# Minibinder variants against an Rrf2 family transcriptional regulator

The target was an Rrf2 family transcriptional regulator from Eubacteriales.

Target sequence: MKISLKAQYAIEVMVYLAHLSNGNPIQSKVIASKIGTTENYLEQIFFKLRKADLITSVRGTKGGYLIKQPLEEITVREILMGVDEKMALVPCVGEGSTCNCKLGDICTTKKLWQKMNQSVTRHTQQVTVSQLRDAYLKMLQERYGEVEYYL

Starting binder sequence: STEEVAEAIMMAFHLRRVARRLIDKSDLSEEEKERLRERAQYVATTSLILFMFPQDNPDILFDDN

This is the structural model for those sequences.
Amino acid sequence: MKISLKAQYAIEVMVYLAHLSNGNPIQSKVIASKIGTTENYLEQIFFKLRKADLITSVRGTKGGYLIKQPLEEITVREILMGVDEKMALVPCVGEGSTCNCKLGDICTTKKLWQKMNQSVTRHTQQVTVSQLRDAYLKMLQERYGEVEYYL
Amino acid sequence: STEEVAEAIMMAFHLRRVARRLIDKSDLSEEEKERLRERAQYVATTSLILFMFPQDNPDILFDDN
Repeated sequence: MKISLKAQYAIEVMVYLAHLSNGNPIQSKVIASKIGTTENYLEQIFFKLRKADLITSVRGTKGGYLIKQPLEEITVREILMGVDEKMALVPCVGEGSTCNCKLGDICTTKKLWQKMNQSVTRHTQQVTVSQLRDAYLKMLQERYGEVEYYL
Repeated sequence: STEEVAEAIMMAFHLRRVARRLIDKSDLSEEEKERLRERAQYVATTSLILFMFPQDNPDILFDDN
């Protein structure tokens, strides 16, 4: 499986919205700054997440984006499917990468690939935005406590 | 546990972001930077699979030594 940058940013958008929103919309500029990408790149992601009914937009000078569902009801798999992330473990298609067909028995490799894909599917169906936000907060607390160590 | 998987996901994303930041600041050509960005993406993805898959299939990592 190849987790695209689009998929990572989609998950991070949901985590940052969950963390930063106290019931108030968050502007795309703020999210873009946190992720380190452009608002234009995120607009594609916001469009897909809104179309998947995971976020909503609010117009006006105090506008921005809000998560539409309870955090504990949104799974990682829902986010990935919302942005059309293909969960292919053998991404030889494509393109820009050097994707060489490996020697070997395609049937045997296919069974392993299916088991790995089932495992990833199972875990992403169980992990929620609420849990990702809690993991993010734990990382911040550990980084804050180690700031002197890294600086 | 699902908490451990959530932590692994956020750590992998954090590490990919750090790697991309270092790549962007380097003296490398844009072509070399893009190659390293693809490598960072592959490593992040593979690390998550290697974390998740053994939890469902604990015996697969332990060949009879």

Binding was never measured; every structure and outcome described here came from a predictive model.

## Contacts of the two binder helices

The first variant, Arg17→Tyr + Phe53→Leu, scored far below the starting design, which remained the running best. Binder Arg17, in helix 1, had formed a salt bridge with target Glu12 and hydrogen bonds to target Tyr16 and the Ile35 backbone. Binder Phe53, in helix 2, had rested against target Leu112, Lys115 and Met116. The variant could not be placed reliably, so the lost charge and the smaller hydrophobic side chain were both possible causes.

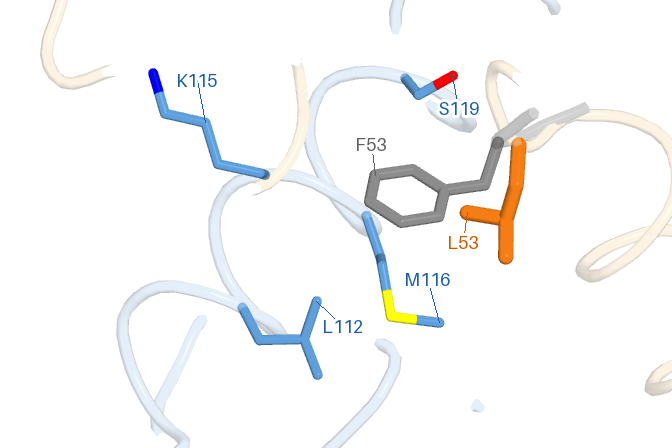
Phe53→Leu beside target Leu112, Lys115, Met116 and Ser119, with the old side chain gray, the new one orange and target residues blue. Here and below, any dashes link polar atoms that lie close in one sampled model; the text counts only contacts that most of the models share.

Phe13→Tyr + Gln55→Asn also scored far below the running best. Binder Phe13 had lain against target Gln8, Ile11 and Glu12, and binder Gln55 against target His123. Tyrosine adds a hydroxyl that is costly to bury, and asparagine shortens the reach, but the model found no dependable binding arrangement in which to examine either.

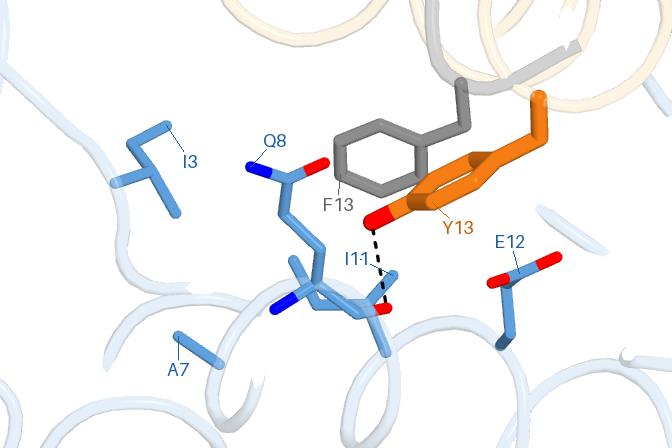
Phe13→Tyr with target Ile3, Ala7, Gln8, Ile11 and Glu12.

Thr2→Ser + Tyr42→Glu scored above the running best and replaced it. At the start of helix 1, serine kept threonine's contact with target Gln126 and its hydrogen bond to target Gln131. Position 42, in helix 2, had no consistent target contact before or after, and binder Arg17 lost its bond to target Tyr16. The contacts did not explain the gain.

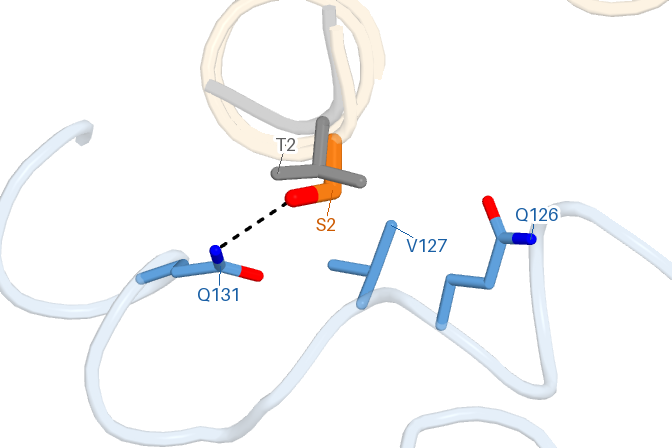
Thr2→Ser with target Gln126, Val127 and Gln131.

## The central face of helix 1

With Glu7→Leu + Met10→Arg, the design scored far below the running best and had no credible docked position. Binder Glu7 had formed a salt bridge with target Lys138, while binder Met10 had nestled among target Val15, Leu132, Ala135 and Tyr136. Removing an ion pair and putting a charge into a hydrophobic patch could each have been harmful.

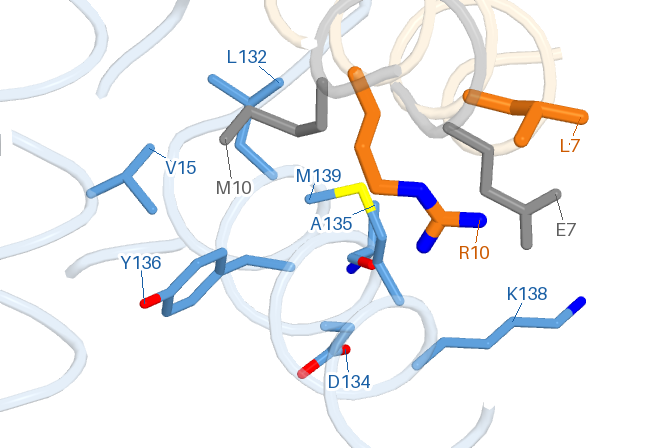
Met10→Arg + Glu7→Leu, overlaid on the earlier design's pose, with target Val15, Leu132, Ala135, Tyr136 and Lys138.

Ala12→Met + His14→Arg scored below the running best. Binder Met12 reached target Gln8, which alanine had not, and Arg14 kept histidine's contact with target Met139. Nearby, binder Phe13 lost its backbone hydrogen bond to target Gln8, and binder Arg16 traded contacts with target Ile3 and Leu5 for target Tyr9 and Glu12.

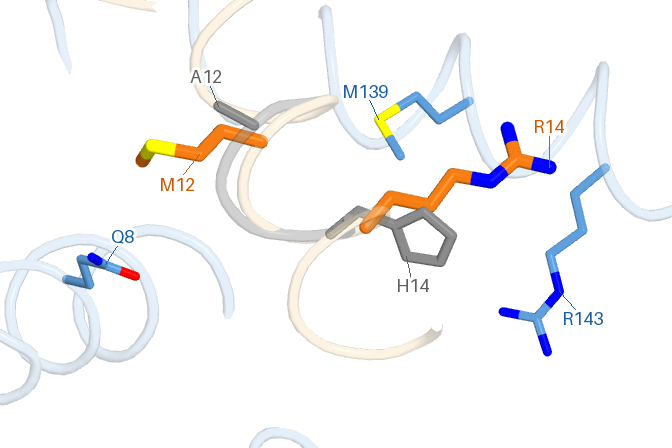
His14→Arg + Ala12→Met with target Gln8, Met139 and Arg143.

Tested alone, Ala12→Met again scored below the running best. The methionine touched target Gln8 as before, binder Phe13 again lost its backbone bond, and binder Arg16 shifted similarly. This edit was therefore enough to cause a decline, perhaps because its bulk disturbed the fit around target Gln8.

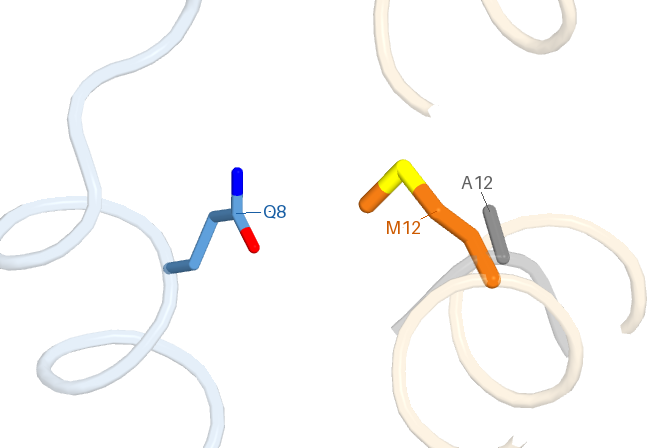
Ala12→Met beside target Gln8.

The pair Phe13→Leu + His14→Arg scored below the running best. Binder Leu13 retained contact with target Gln8 and Ile11, but lost the Glu12 contact and the backbone bond to Gln8. Binder Arg14 still touched target Met139 and now lay close to target Arg143. Repulsion between these positive charges may have contributed, although this variant could not separate the edits.

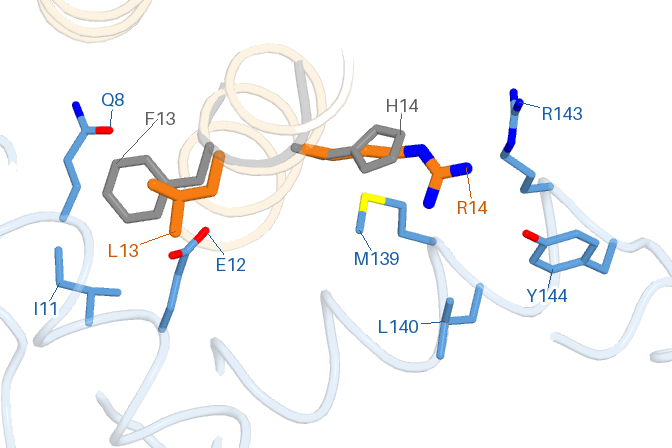
Phe13→Leu + His14→Arg with target Gln8, Ile11, Glu12, Met139 and Arg143.

Phe13→Leu + Arg16→Glu likewise scored below the running best. Binder Leu13 showed the same reduced contacts. Binder Arg16 had touched target Leu5 and hydrogen-bonded to target Gln8 and the Ile3 backbone, whereas Glu16 only grazed Gln8. A glutamate side chain ordinarily cannot donate hydrogen bonds, which offered one explanation.

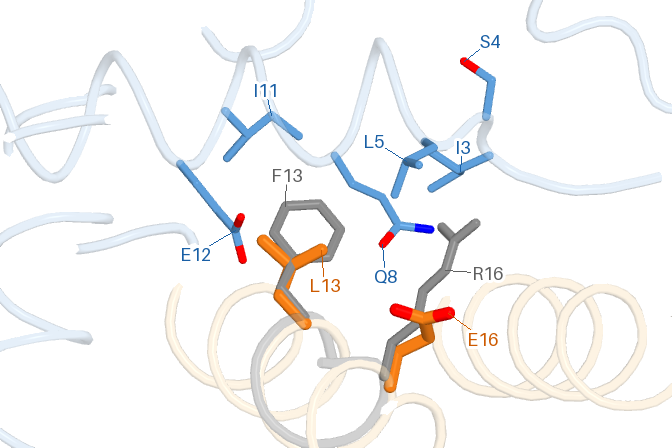
Phe13→Leu + Arg16→Glu with target Ile3, Leu5, Gln8, Ile11 and Glu12.

## Helix 2 and the polar contacts of helix 1

Thr45→Ser + Pro54→Leu scored above the running best, and both edits were carried forward. Serine preserved the hydrogen bond from position 45 to the target Ile3 backbone, while its packing moved from target Met1 and Lys2 to Lys2 and Ile3. Position 54 made no lasting target contact with either residue. Binder Ile49 gained contact with target Val120, and binder Met52 lost a backbone bond to target Ser119. Removing proline may have let helix 2 settle differently, but neither edit was tested alone.

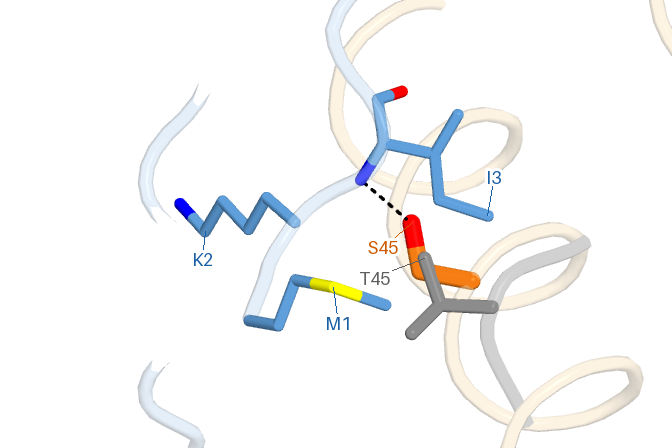
Thr45→Ser with target Met1, Lys2 and Ile3.

The variant Arg17→Lys + Met52→Gln scored below the new running best. Despite keeping a positive charge, binder Lys17 gave up the salt bridge to target Glu12, instead touching target Ile35 and hydrogen-bonding to target Tyr16 and the Lys34 backbone. Binder Gln52 still met target Val120 and His123, but lost methionine's contact with target Thr124 and the backbone bond to His123. The missing ion pair or the polar amide beside a valine could have been responsible.

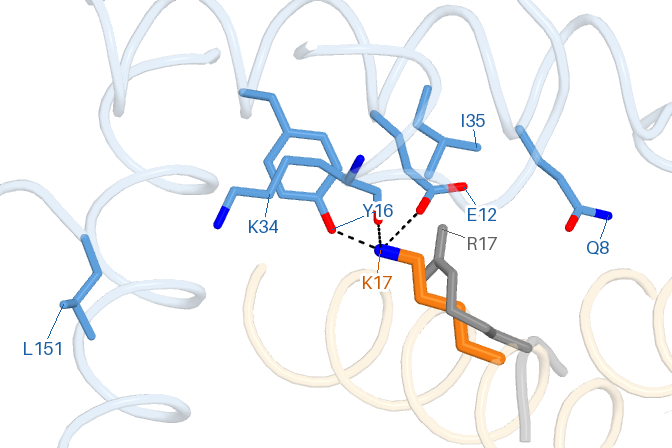
Arg17→Lys with target Glu12, Tyr16, Lys34 and Ile35.

Ala6→Leu + Arg16→Thr also scored below the running best. Binder Leu6 added target Ala135 to alanine's contacts with target Gln131 and Leu132, but binder Ser2 and Val5 lost contacts nearby, suggesting that the larger side chain displaced the start of the helix. Binder Thr16 lost arginine's hydrogen bond and merely brushed target Gln8 and Glu12. A new salt bridge from binder Arg20 to target Glu12 did not offset these changes.

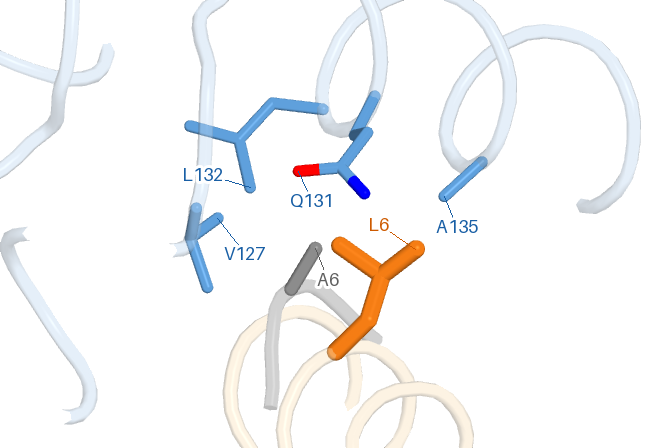
Ala6→Leu with target Val127, Gln131, Leu132 and Ala135.

Arg16→Gln scored level with the running best, or nearly so, and was not adopted. Glutamine kept the hydrogen bond to target Gln8 that the glutamate and threonine variants had lost. This suggested that a donor with enough reach mattered more here than positive charge.

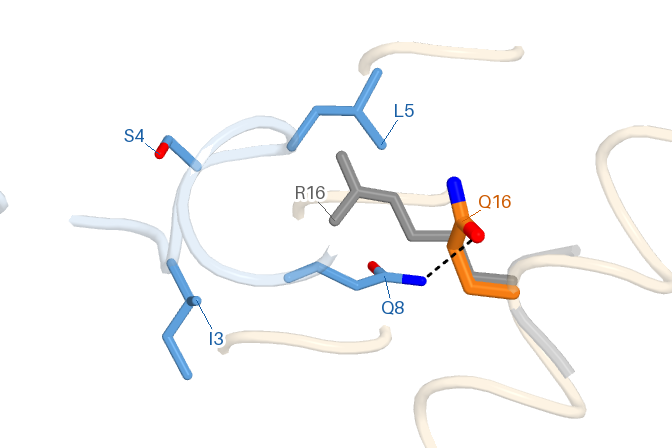
Arg16→Gln with target Ile3, Ser4, Leu5 and Gln8.

## Side chains along helix 1

Ala6→Trp + Arg17→Val scored far below the running best, and its placement on the target was uncertain. Tryptophan probably needed more room than binder Ala6 had occupied against target Gln131 and Leu132, consistent with the leucine variant. Valine also could not replace the salt bridge from binder Arg17 to target Glu12.

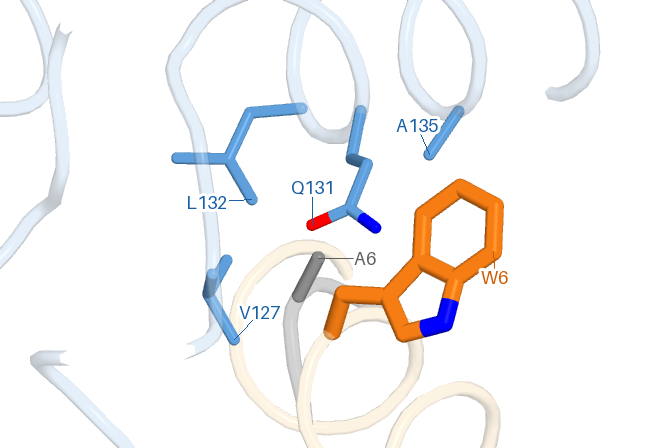
Ala6→Trp with target Val127, Gln131, Leu132 and Ala135.

Arg21→Gln + Glu42→Val scored about even with the running best, which was retained. Neither residue at binder position 21 engaged the target consistently. In helix 2, Val42 packed against target Lys2, which Glu42 had only skimmed, and binder Glu38 gained a salt bridge to that lysine. These added contacts brought no clear predicted benefit.

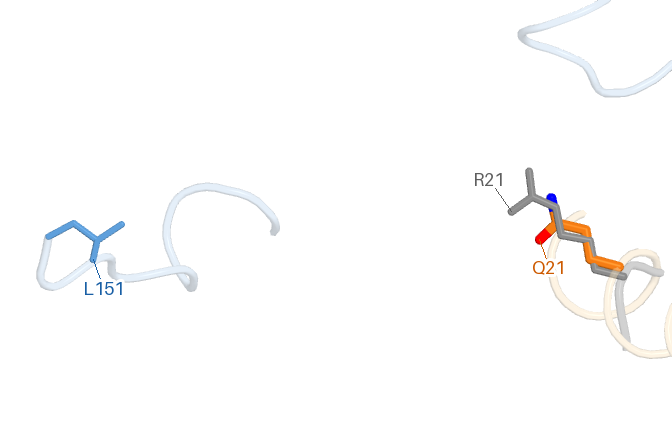
Arg21→Gln near target Leu151.

For Ser2→Leu + Phe13→Gln, the design scored far below the running best. Binder Leu2 still touched target Gln126 but, lacking a hydroxyl, lost the hydrogen bond to target Gln131. Binder Gln13 kept only the contact with target Glu12, losing Gln8 and Ile11. Both losses were plausible causes, and new salt bridges to target Lys138 and Lys2 did not compensate.

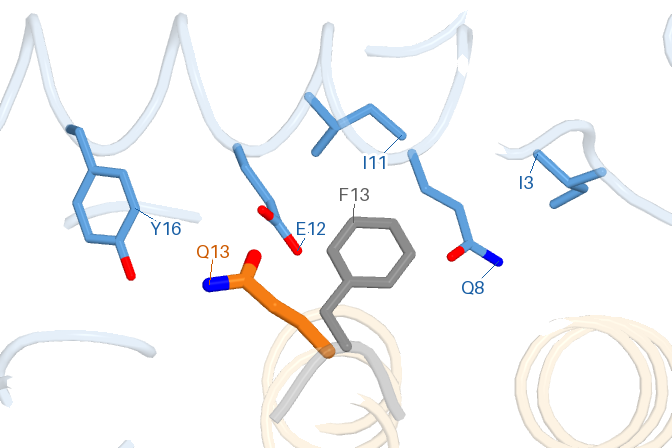
Phe13→Gln with target Ile3, Gln8, Ile11, Glu12 and Tyr16.

Phe13→Leu on its own scored above the running best and was kept. This time binder Leu13 held all of phenylalanine's contacts, with target Gln8, Ile11 and Glu12, so the contacts alone did not account for the gain. A compact nonpolar side chain may simply have fitted better. The earlier declines with Leu13 could have come from the accompanying Arg14 or Glu16, or from the different background before helix 2 acquired Ser45 and Leu54.

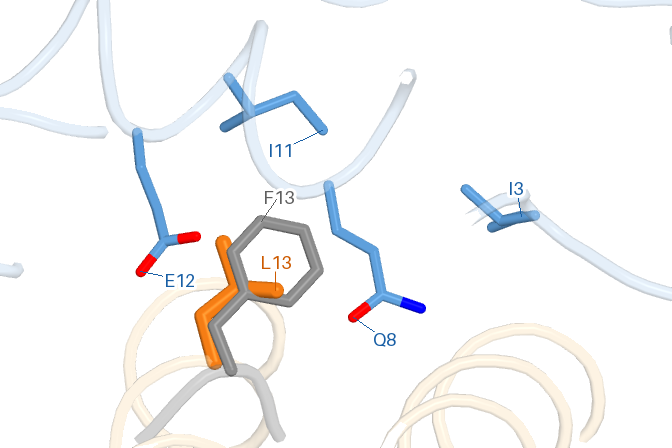
Phe13→Leu with target Ile3, Gln8, Ile11 and Glu12.

## The overall best design and the target's preferences

The overall best design carried Thr2→Ser + Phe13→Leu + Tyr42→Glu + Thr45→Ser + Pro54→Leu. It scored far above the starting design, and its interface was predicted with confidence.

Its sequence: SSEEVAEAIMMALHLRRVARRLIDKSDLSEEEKERLRERAQEVASTSLILFMFLQDNPDILFDDN

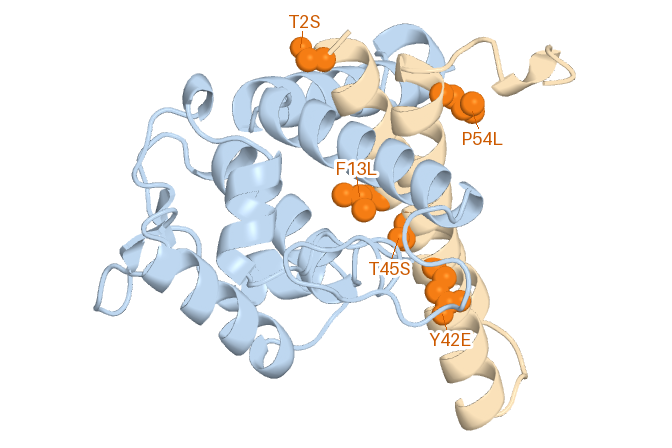
The whole final complex, with the target pale blue, the binder pale orange and the side chains that differ from the start as orange spheres.

The predictions favored a hydrophobic interface shared between the two binder helices. In helix 1, Met10 lay among target Val15, Leu132, Ala135 and Tyr136, with a small Ala6 against target Gln131 and Leu132. Position 13, beside target Ile11, did best with leucine. In helix 2, Ile49 and Met52 covered target Val120, and Phe53 met target Leu112, Lys115 and Met116.

The favored polar contacts were a small hydroxyl side chain at binder position 2 for target Gln131, Glu7 for target Lys138, Arg17 for target Glu12, and arginine or glutamine at position 16 for target Gln8. Binder Ser45 bonded to the target Ile3 backbone, and binder Asp56, which was never varied, engaged target Ser119, Arg122 and His123.

The predictions argued against bulk at binder positions 6 and 12, polar groups at 10, 13 and 52, positive charge at 14 near target Arg143, glutamate or threonine at 16, and replacement of Arg17. Of these warnings, only methionine at position 12 was tested in isolation; the rest were inferred from paired edits.